# Tuning a minibinder against an AsnC family regulator

The target is a transcriptional regulator of the AsnC family from Pseudomonadota, possibly a single domain of it. Its binding site spans a helical surface, the neighbouring strands and adjoining loops. All structures and binding effects described here were computed, not measured.

Target sequence: MTFIVMVELERERIDQLDAFRRIVRKEVQVQQCYYVTGEADFTLICTARNMADFEALTQRLFFENANVRRFRTSVVMDRAKVGLSVSTEEE

Starting design, a 94-residue minibinder: SRPPESPAERMRRVARLLSGYVSDETRRRLEELARRAAGGDRRALSELISFVTNSYFFKRIAAASRGRDREIVERFRAEVLEIFDELIDRIRRR

In silico complex, binder last:
């Protein structure tokens, strides 16, 4: 199962952003992590076997992290297209 | 005496475990979201999952807990995660 998770932090100093990135990089179930504009600070792409496995992942990433204010989750119903390439060719 | 519970019926029963720990409004919201999700409403399913899995929700419940209340919260959590798997599977089947 694939999950999109929007994460809000309490504190956003550079050292605290780097601390969050380090936690995320160690977690094999976090496939992608983006520092974003908007309401959330980070957007994660996570994988889990089922909802219980995902809930356990959220405990490791968020409940045990005092700097996470809240997170919001969307379940990916279908991966219609996956890619990140950006064309570098001229017009 | 009755047929096996639907996911919406199971959520209604399981949400009653939280009576006295959350407002009636919150409990009714959970039941409503589960009913709509059981009918195929993906937005309702997403709202329900985010509501239950968000640390804000569990911090609110834990702060209201007394004695054995922690066991009740964990039982609710375990049952609702199974309901979520079934709701997701129903929406994906076609």
């Amino acid at each position: 199962m694939t999950f999109i998770v929007m994460v809000e932090l309490e504190r956003e100093r550079i050292d605290q952003l780097d601390a969050f990135r380090r936690i995320v990089r160690k977690e094999v179930q976090v496939q992608q992590c983006y520092y974003v504009t908007g309401e959330a600070d980070f957007t994660l792409i996570c994988t889990a076997r089922n909802m219980a496995d995902f809930e356990a992942l959220t405990q490791r990433l968020f409940f045990e992290n005092a700097n996470v204010r809240r997170f919001r989750t969307s379940v990916v119903m279908d991966r219609a297209k996956v890619g990140l390439s950006v064309s570098t060719e001229e017009e | 005496s009755r047929p096996p519970e639907s996911p919406a019926e199971r959520m209604r029963r399981v949400a009653r475990l939280l009576s006295g720990y959350v407002s009636d409004e919150t409990r009714r919201r959970l039941e409503e979201l589960a009913r709509r999700a059981a009918g195929g409403d993906r937005r309702a399913l997403s709202e329900l999952i985010s509501f239950v899995t968000n640390s804000y929700f569990f911090k609110r419940i834990a702060a209201a807990s007394r004695g054995r209340d922690r066991e009740i919260v964990e039982r609710f959590r375990a049952e609702v995660l199974e309901i979520f798997d079934e709701l997701i599977d129903r929406i994906r089947r076609r």

At the start, the binder's helix 3 hydrogen-bonded to the target's strand backbone at Phe71 and Thr73. Helix 5 ran from a salt bridge with target Glu55, past Met51, to the loop holding Val76 and Met77. Each candidate was made by editing the current lead and was ranked against it.

## 1. Binder positions 49, 54 and 55

With isoleucine 49 to serine, asparagine 54 to tyrosine and serine 55 to tryptophan, the candidate ranked far lower. Ile49 had rested against target Met51, Asn54 had hydrogen-bonded to the backbone of target Phe71, and loop residue Ser55 had no consistent partner. The variant could not be placed reliably. Lost nonpolar contact or crowding by the new rings could have been responsible.

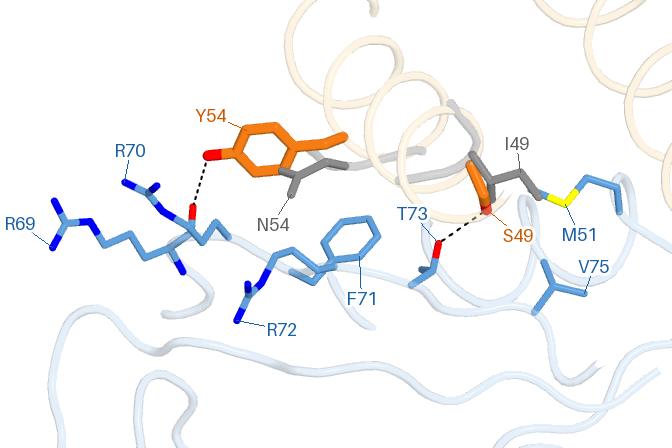
Asparagine 54 to tyrosine and isoleucine 49 to serine near target Met51, Phe71 and Thr73, with old side chains gray, new ones orange and target residues blue. Dashes in these pictures mark polar contacts in a single prediction; the description keeps to bonds found in a majority of the models.

## 2. Binder positions 53, 81 and 84

This candidate combined threonine 53 to lysine, leucine 81 to alanine and phenylalanine 84 to tyrosine, and ranked much worse. Thr53 had only grazed the target, but Leu81 had covered target Met51, Ala52 and Glu55, and Phe84 had also leaned on Met51. No dependable binding mode emerged, perhaps because this nonpolar cluster became both thinner and more polar.

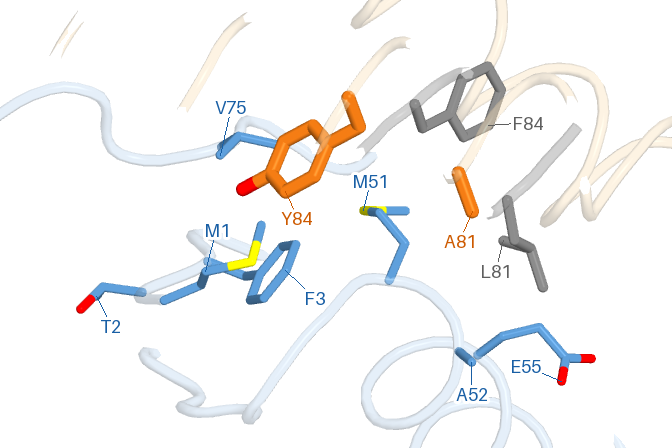
Leucine 81 to alanine and phenylalanine 84 to tyrosine, overlaid on the earlier design's pose near target Met51, Ala52 and Glu55.

## 3. Binder positions 50, 77 and 81

Serine 50 to asparagine, arginine 77 to asparagine and leucine 81 to lysine left the ranking about level. Asn50 kept serine's hydrogen bond to the backbone of target Thr73 and added packing there. Asn77 lost the salt bridge to target Glu55, but Lys81 formed one while preserving leucine's contacts. Lysine's long hydrocarbon stem and charged tip apparently served both roles. The current lead stayed.

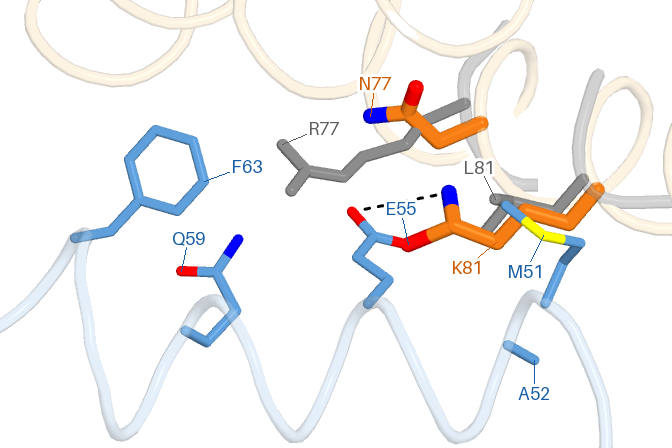
Leucine 81 to lysine and arginine 77 to asparagine beside target Met51, Ala52 and Glu55.

## 4. Binder position 84

Phenylalanine 84 to tyrosine, on its own, made predicted binding far weaker. The ring had lain against target Met51, and adding a hydroxyl left the complex without a credible pose. There was probably no room or polar partner for that group. This edit could by itself account for candidate 2.

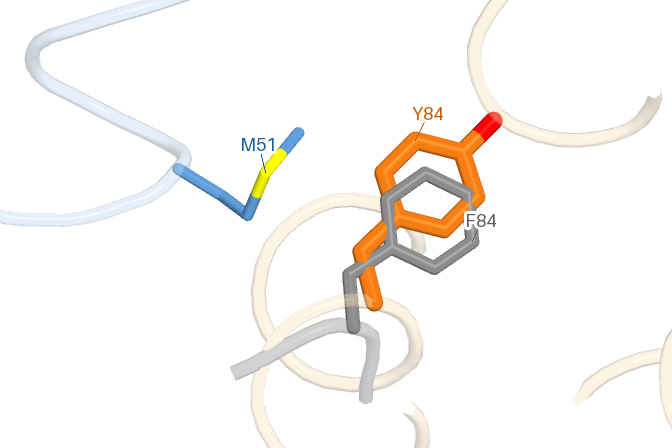
Phenylalanine 84 to tyrosine next to target Met51.

## 5. Binder position 49

The single edit isoleucine 49 to glutamine ranked far below the current lead. A branched hydrocarbon against target Met51 became a polar amide, and the binder's placement became uncertain. Like the serine in candidate 1, this suggested a need for nonpolar character, whether to meet the target or to support the binder's own fold.

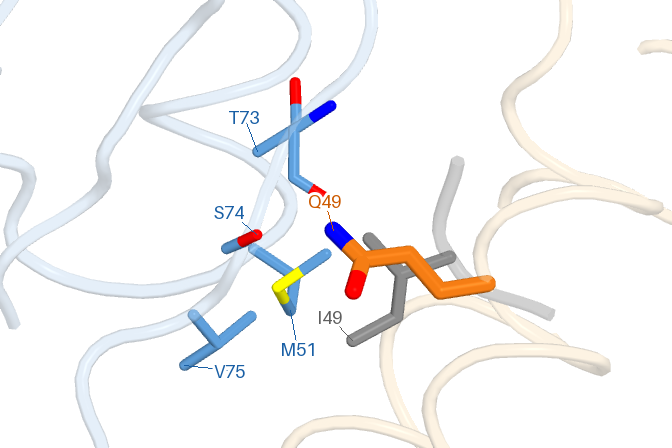
Isoleucine 49 to glutamine near target Met51, Thr73 and Val75.

## 6. Binder positions 54 and 77

Asparagine 54 to serine with arginine 77 to lysine ranked higher and became the current lead. Ser54 only brushed target Phe71, giving up asparagine's hydrogen bond and packing. Lys77 kept the salt bridge to target Glu55 and also lay against that residue. The closer fit may have helped, though neither edit was tested separately.

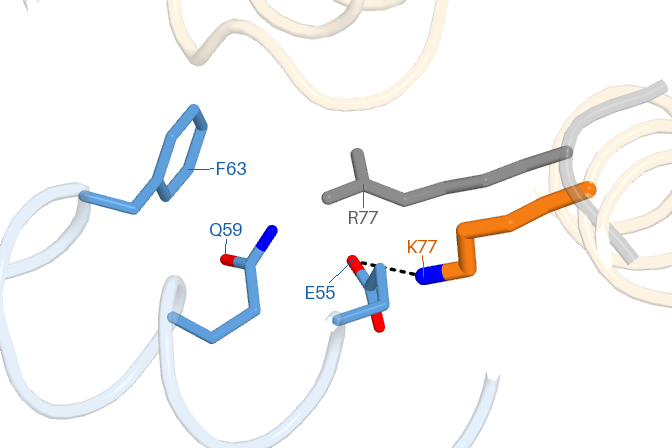
Arginine 77 to lysine near target Glu55, Gln59 and Phe63.

## 7. Binder positions 42, 59 and 81

After arginine 42 to methionine, lysine 59 to tyrosine and leucine 81 to alanine, predicted binding was much weaker. Arg42 and Lys59 had merely skimmed target Met77 and Phe63, respectively. The variant found no convincing pose. Shortening Leu81 was the likeliest cause, since a methyl group could hardly span target Met51, Ala52 and Glu55.

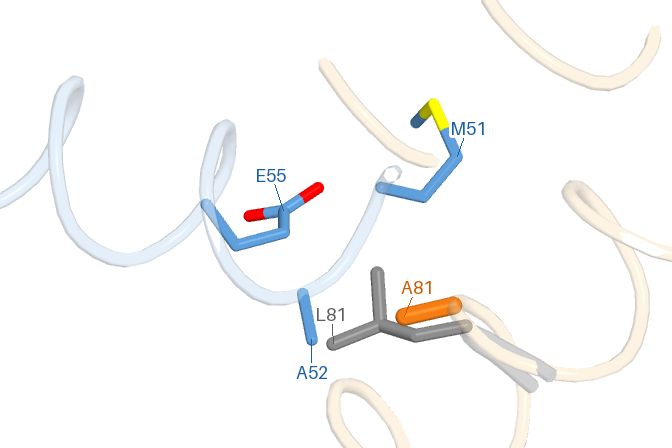
Leucine 81 to alanine opposite target Met51, Ala52 and Glu55.

## 8. Binder positions 42, 77 and 81

The edits arginine 42 to histidine, lysine 77 to histidine and leucine 81 to alanine ranked far worse, and the complex again could not be modelled reliably. Histidine is shorter than lysine and mostly uncharged, making it a poor substitute in the salt bridge with target Glu55. Every candidate containing Ala81 had now fallen sharply, although always with other edits present.

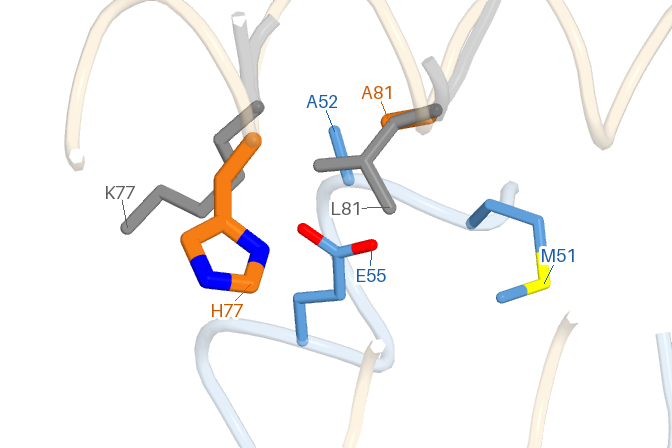
Leucine 81 to alanine and lysine 77 to histidine facing target Met51, Ala52 and Glu55.

## 9. Binder position 53

Threonine 53 to leucine strengthened predicted binding and was carried forward. Threonine had made only glancing contacts from helix 3, whereas leucine settled against target Phe54, Glu55 and Phe71. The larger nonpolar side chain probably filled spare room beside the aromatic rings, outweighing a lost contact between binder Ser55 and target Phe63.

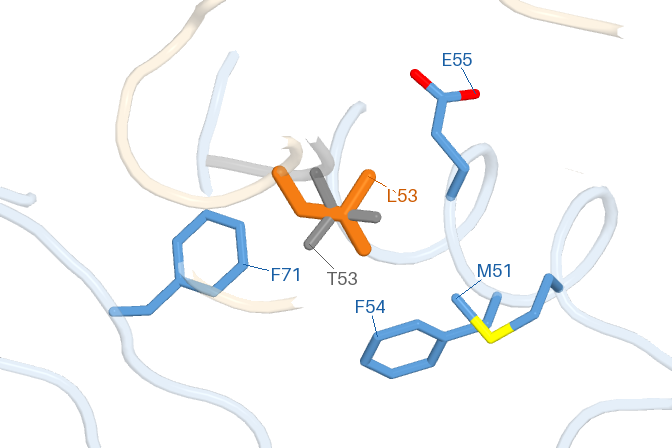
Threonine 53 to leucine among target Met51, Phe54, Glu55 and Phe71.

## 10. Binder position 92

Changing arginine 92 to tyrosine lowered the ranking. Both side chains packed against target Met77, but only arginine hydrogen-bonded to the backbone of target Val76. Its flexible reach and polar tip seemed to secure this end of helix 5 better than a rigid ring.

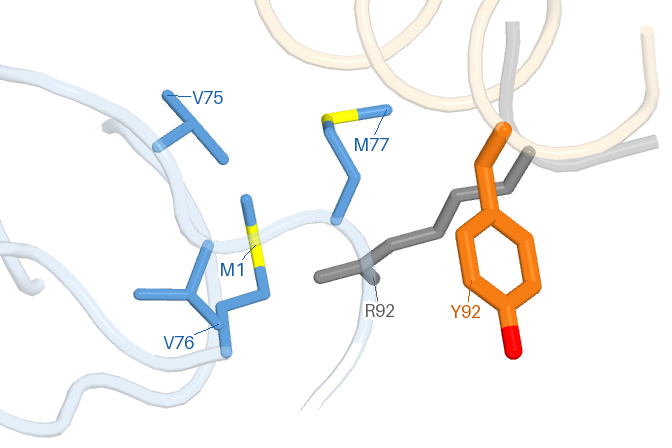
Arginine 92 to tyrosine beside target Val76 and Met77.

## 11. Binder positions 53, 59 and 84

Leucine 53 to asparagine, lysine 59 to glycine and phenylalanine 84 to tryptophan together ranked much lower, with no trustworthy pose. Asparagine put an amide where leucine had met target Phe54 and Phe71. Glycine removed the side chain touching target Phe63 and may have loosened helix 4. Tryptophan enlarged the ring beside target Met51. Any of these could have contributed.

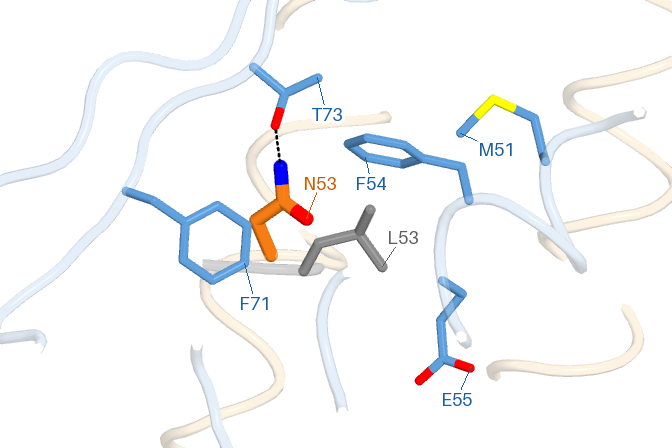
Leucine 53 to asparagine near target Phe54, Glu55 and Phe71.

## 12. Binder positions 56, 88 and 92

Predicted binding fell steeply with tyrosine 56 to serine, isoleucine 88 to lysine and arginine 92 to lysine, and the binder's position was unresolved. Tyr56 had been peripheral, but Ile88 had nestled among target Met1, Met51 and Val75. A charge in that nonpolar patch was plausibly costly, and Lys92 may not have reproduced arginine's bond to target Val76.

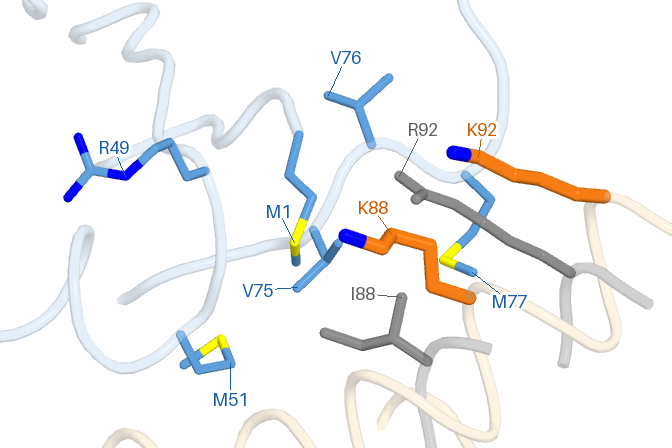
Isoleucine 88 to lysine and arginine 92 to lysine, overlaid on the earlier design's pose near target Met1, Met51, Val75 and Val76.

## 13. Binder positions 46, 50 and 92

A candidate carrying serine 46 to valine, serine 50 to aspartate and arginine 92 to leucine ranked far worse. Both serines' hydrogen bonds to the backbone of target Thr73 disappeared. Leu92 still touched target Met77 but could not bond to Val76. Asp50 gained a salt bridge with target Arg72, which apparently did not make up for these losses.

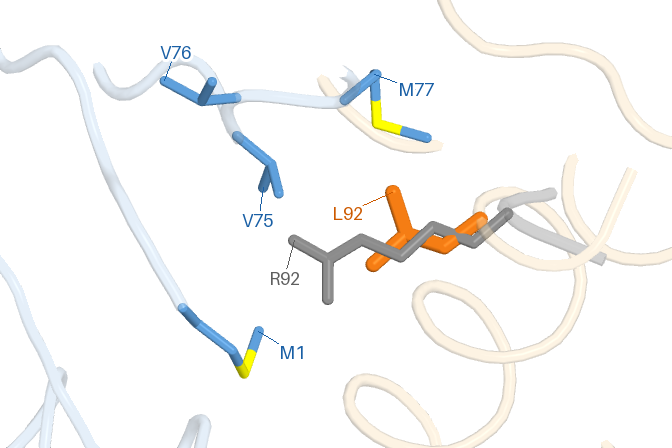
Arginine 92 to leucine beside target Val76 and Met77.

## 14. Binder positions 46, 85 and 92

Serine 46 to alanine, aspartate 85 to tyrosine and arginine 92 to lysine gave much weaker predicted binding and no reliable pose. The original residues had bonded to the target backbone at Thr73, Met51 and Val76, respectively. Aspartate's compact carboxylate suits an exposed backbone amide, and a bulky tyrosine probably could not take its place, though its share of the loss was unknown.

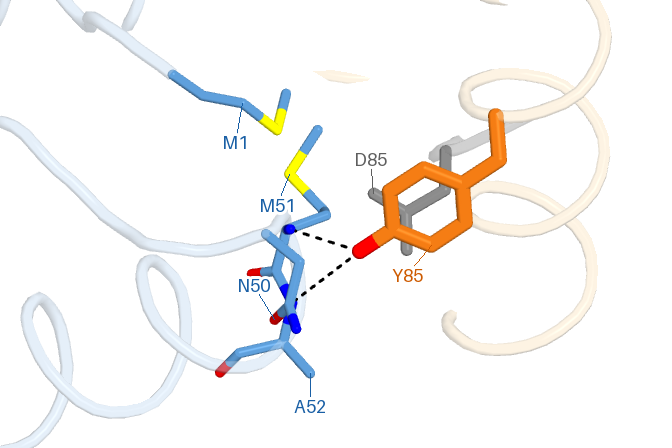
Aspartate 85 to tyrosine near target Asn50, Met51 and Ala52.

## 15. Binder positions 50, 55 and 91

With serine 50 to asparagine, serine 55 to arginine and isoleucine 91 to alanine, the candidate ranked better and became the current lead. Asn50 retained the bond to target Thr73 and packed against it and Arg72. Arg55 reached from its loop to the backbone of target Phe62 and Val68 and lay against Phe63. These gains seemingly offset Ala91's withdrawal from target Met77, the loss of binder Ser46's hydrogen bond and the loss of binder Ile49's packing. No edit could be credited alone.

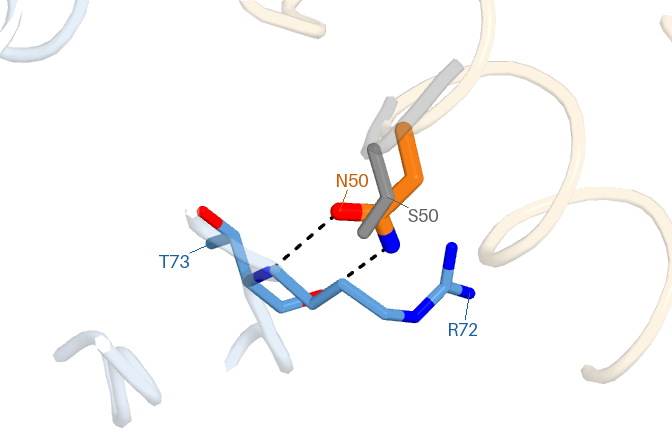
Serine 50 to asparagine beside target Arg72 and Thr73.

## 16. Binder positions 2, 35 and 56

Arginine 2 to asparagine, arginine 35 to glutamate and tyrosine 56 to aspartate ranked higher and were kept. None of these positions touched the target consistently before or after, so contacts did not explain the gain. The edits made the binder's net charge more negative, which may have mattered.

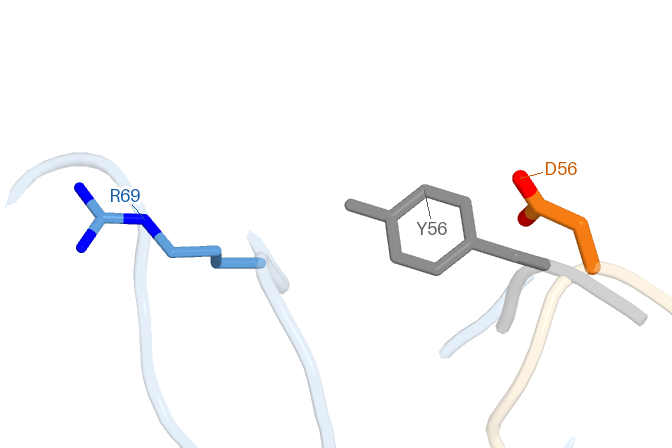
Tyrosine 56 to aspartate near target Arg69.

## The resulting design

Candidate 16 was the best overall, ranking far above the start with a confidently modelled interface. It carried the edits of candidates 6, 9, 15 and 16.

Final sequence: SNPPESPAERMRRVARLLSGYVSDETRRRLEELAERAAGGDRRALSELINFVLSRDFFKRIAAASRGRDREIVERFKAEVLEIFDELIDRARRR

In this model, binder Ser54 hydrogen-bonded to the backbone of target Phe71, and binder Glu47 formed a salt bridge with target Arg72. Arg55's contacts were no longer among the main ones, leaving its role uncertain.

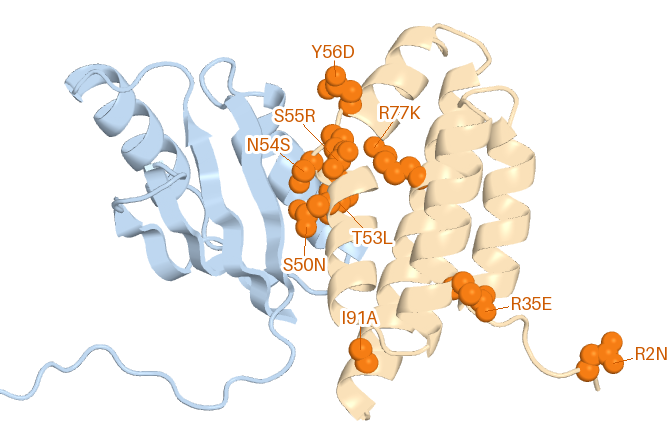
The final complex, with the target pale blue, the binder pale orange and side chains that differ from the start as orange spheres.

## What this target wanted from a binder

The predictions favored nonpolar cover around target Met51, supplied by binder Phe84, Ile88 and a long side chain at 81, either leucine or lysine. They also favored leucine at 53 beside target Phe54, and isoleucine at 49 even though its direct contact faded.

Around that core, the preferred designs placed a positive charge near target Glu55, supplied by Lys77. They also bonded to the target backbone through Asn50 to Thr73, Ser54 to Phe71, Asp85 to Met51 and Arg92 to Val76.

The clearest edits to avoid, each predicted to weaken binding on its own, were tyrosine at 84, glutamine at 49 and, less severely, tyrosine at 92. Alanine at 81, lysine at 88, tyrosine at 85 and polar residues replacing Leu53 also looked unfavorable, but were seen only in combination.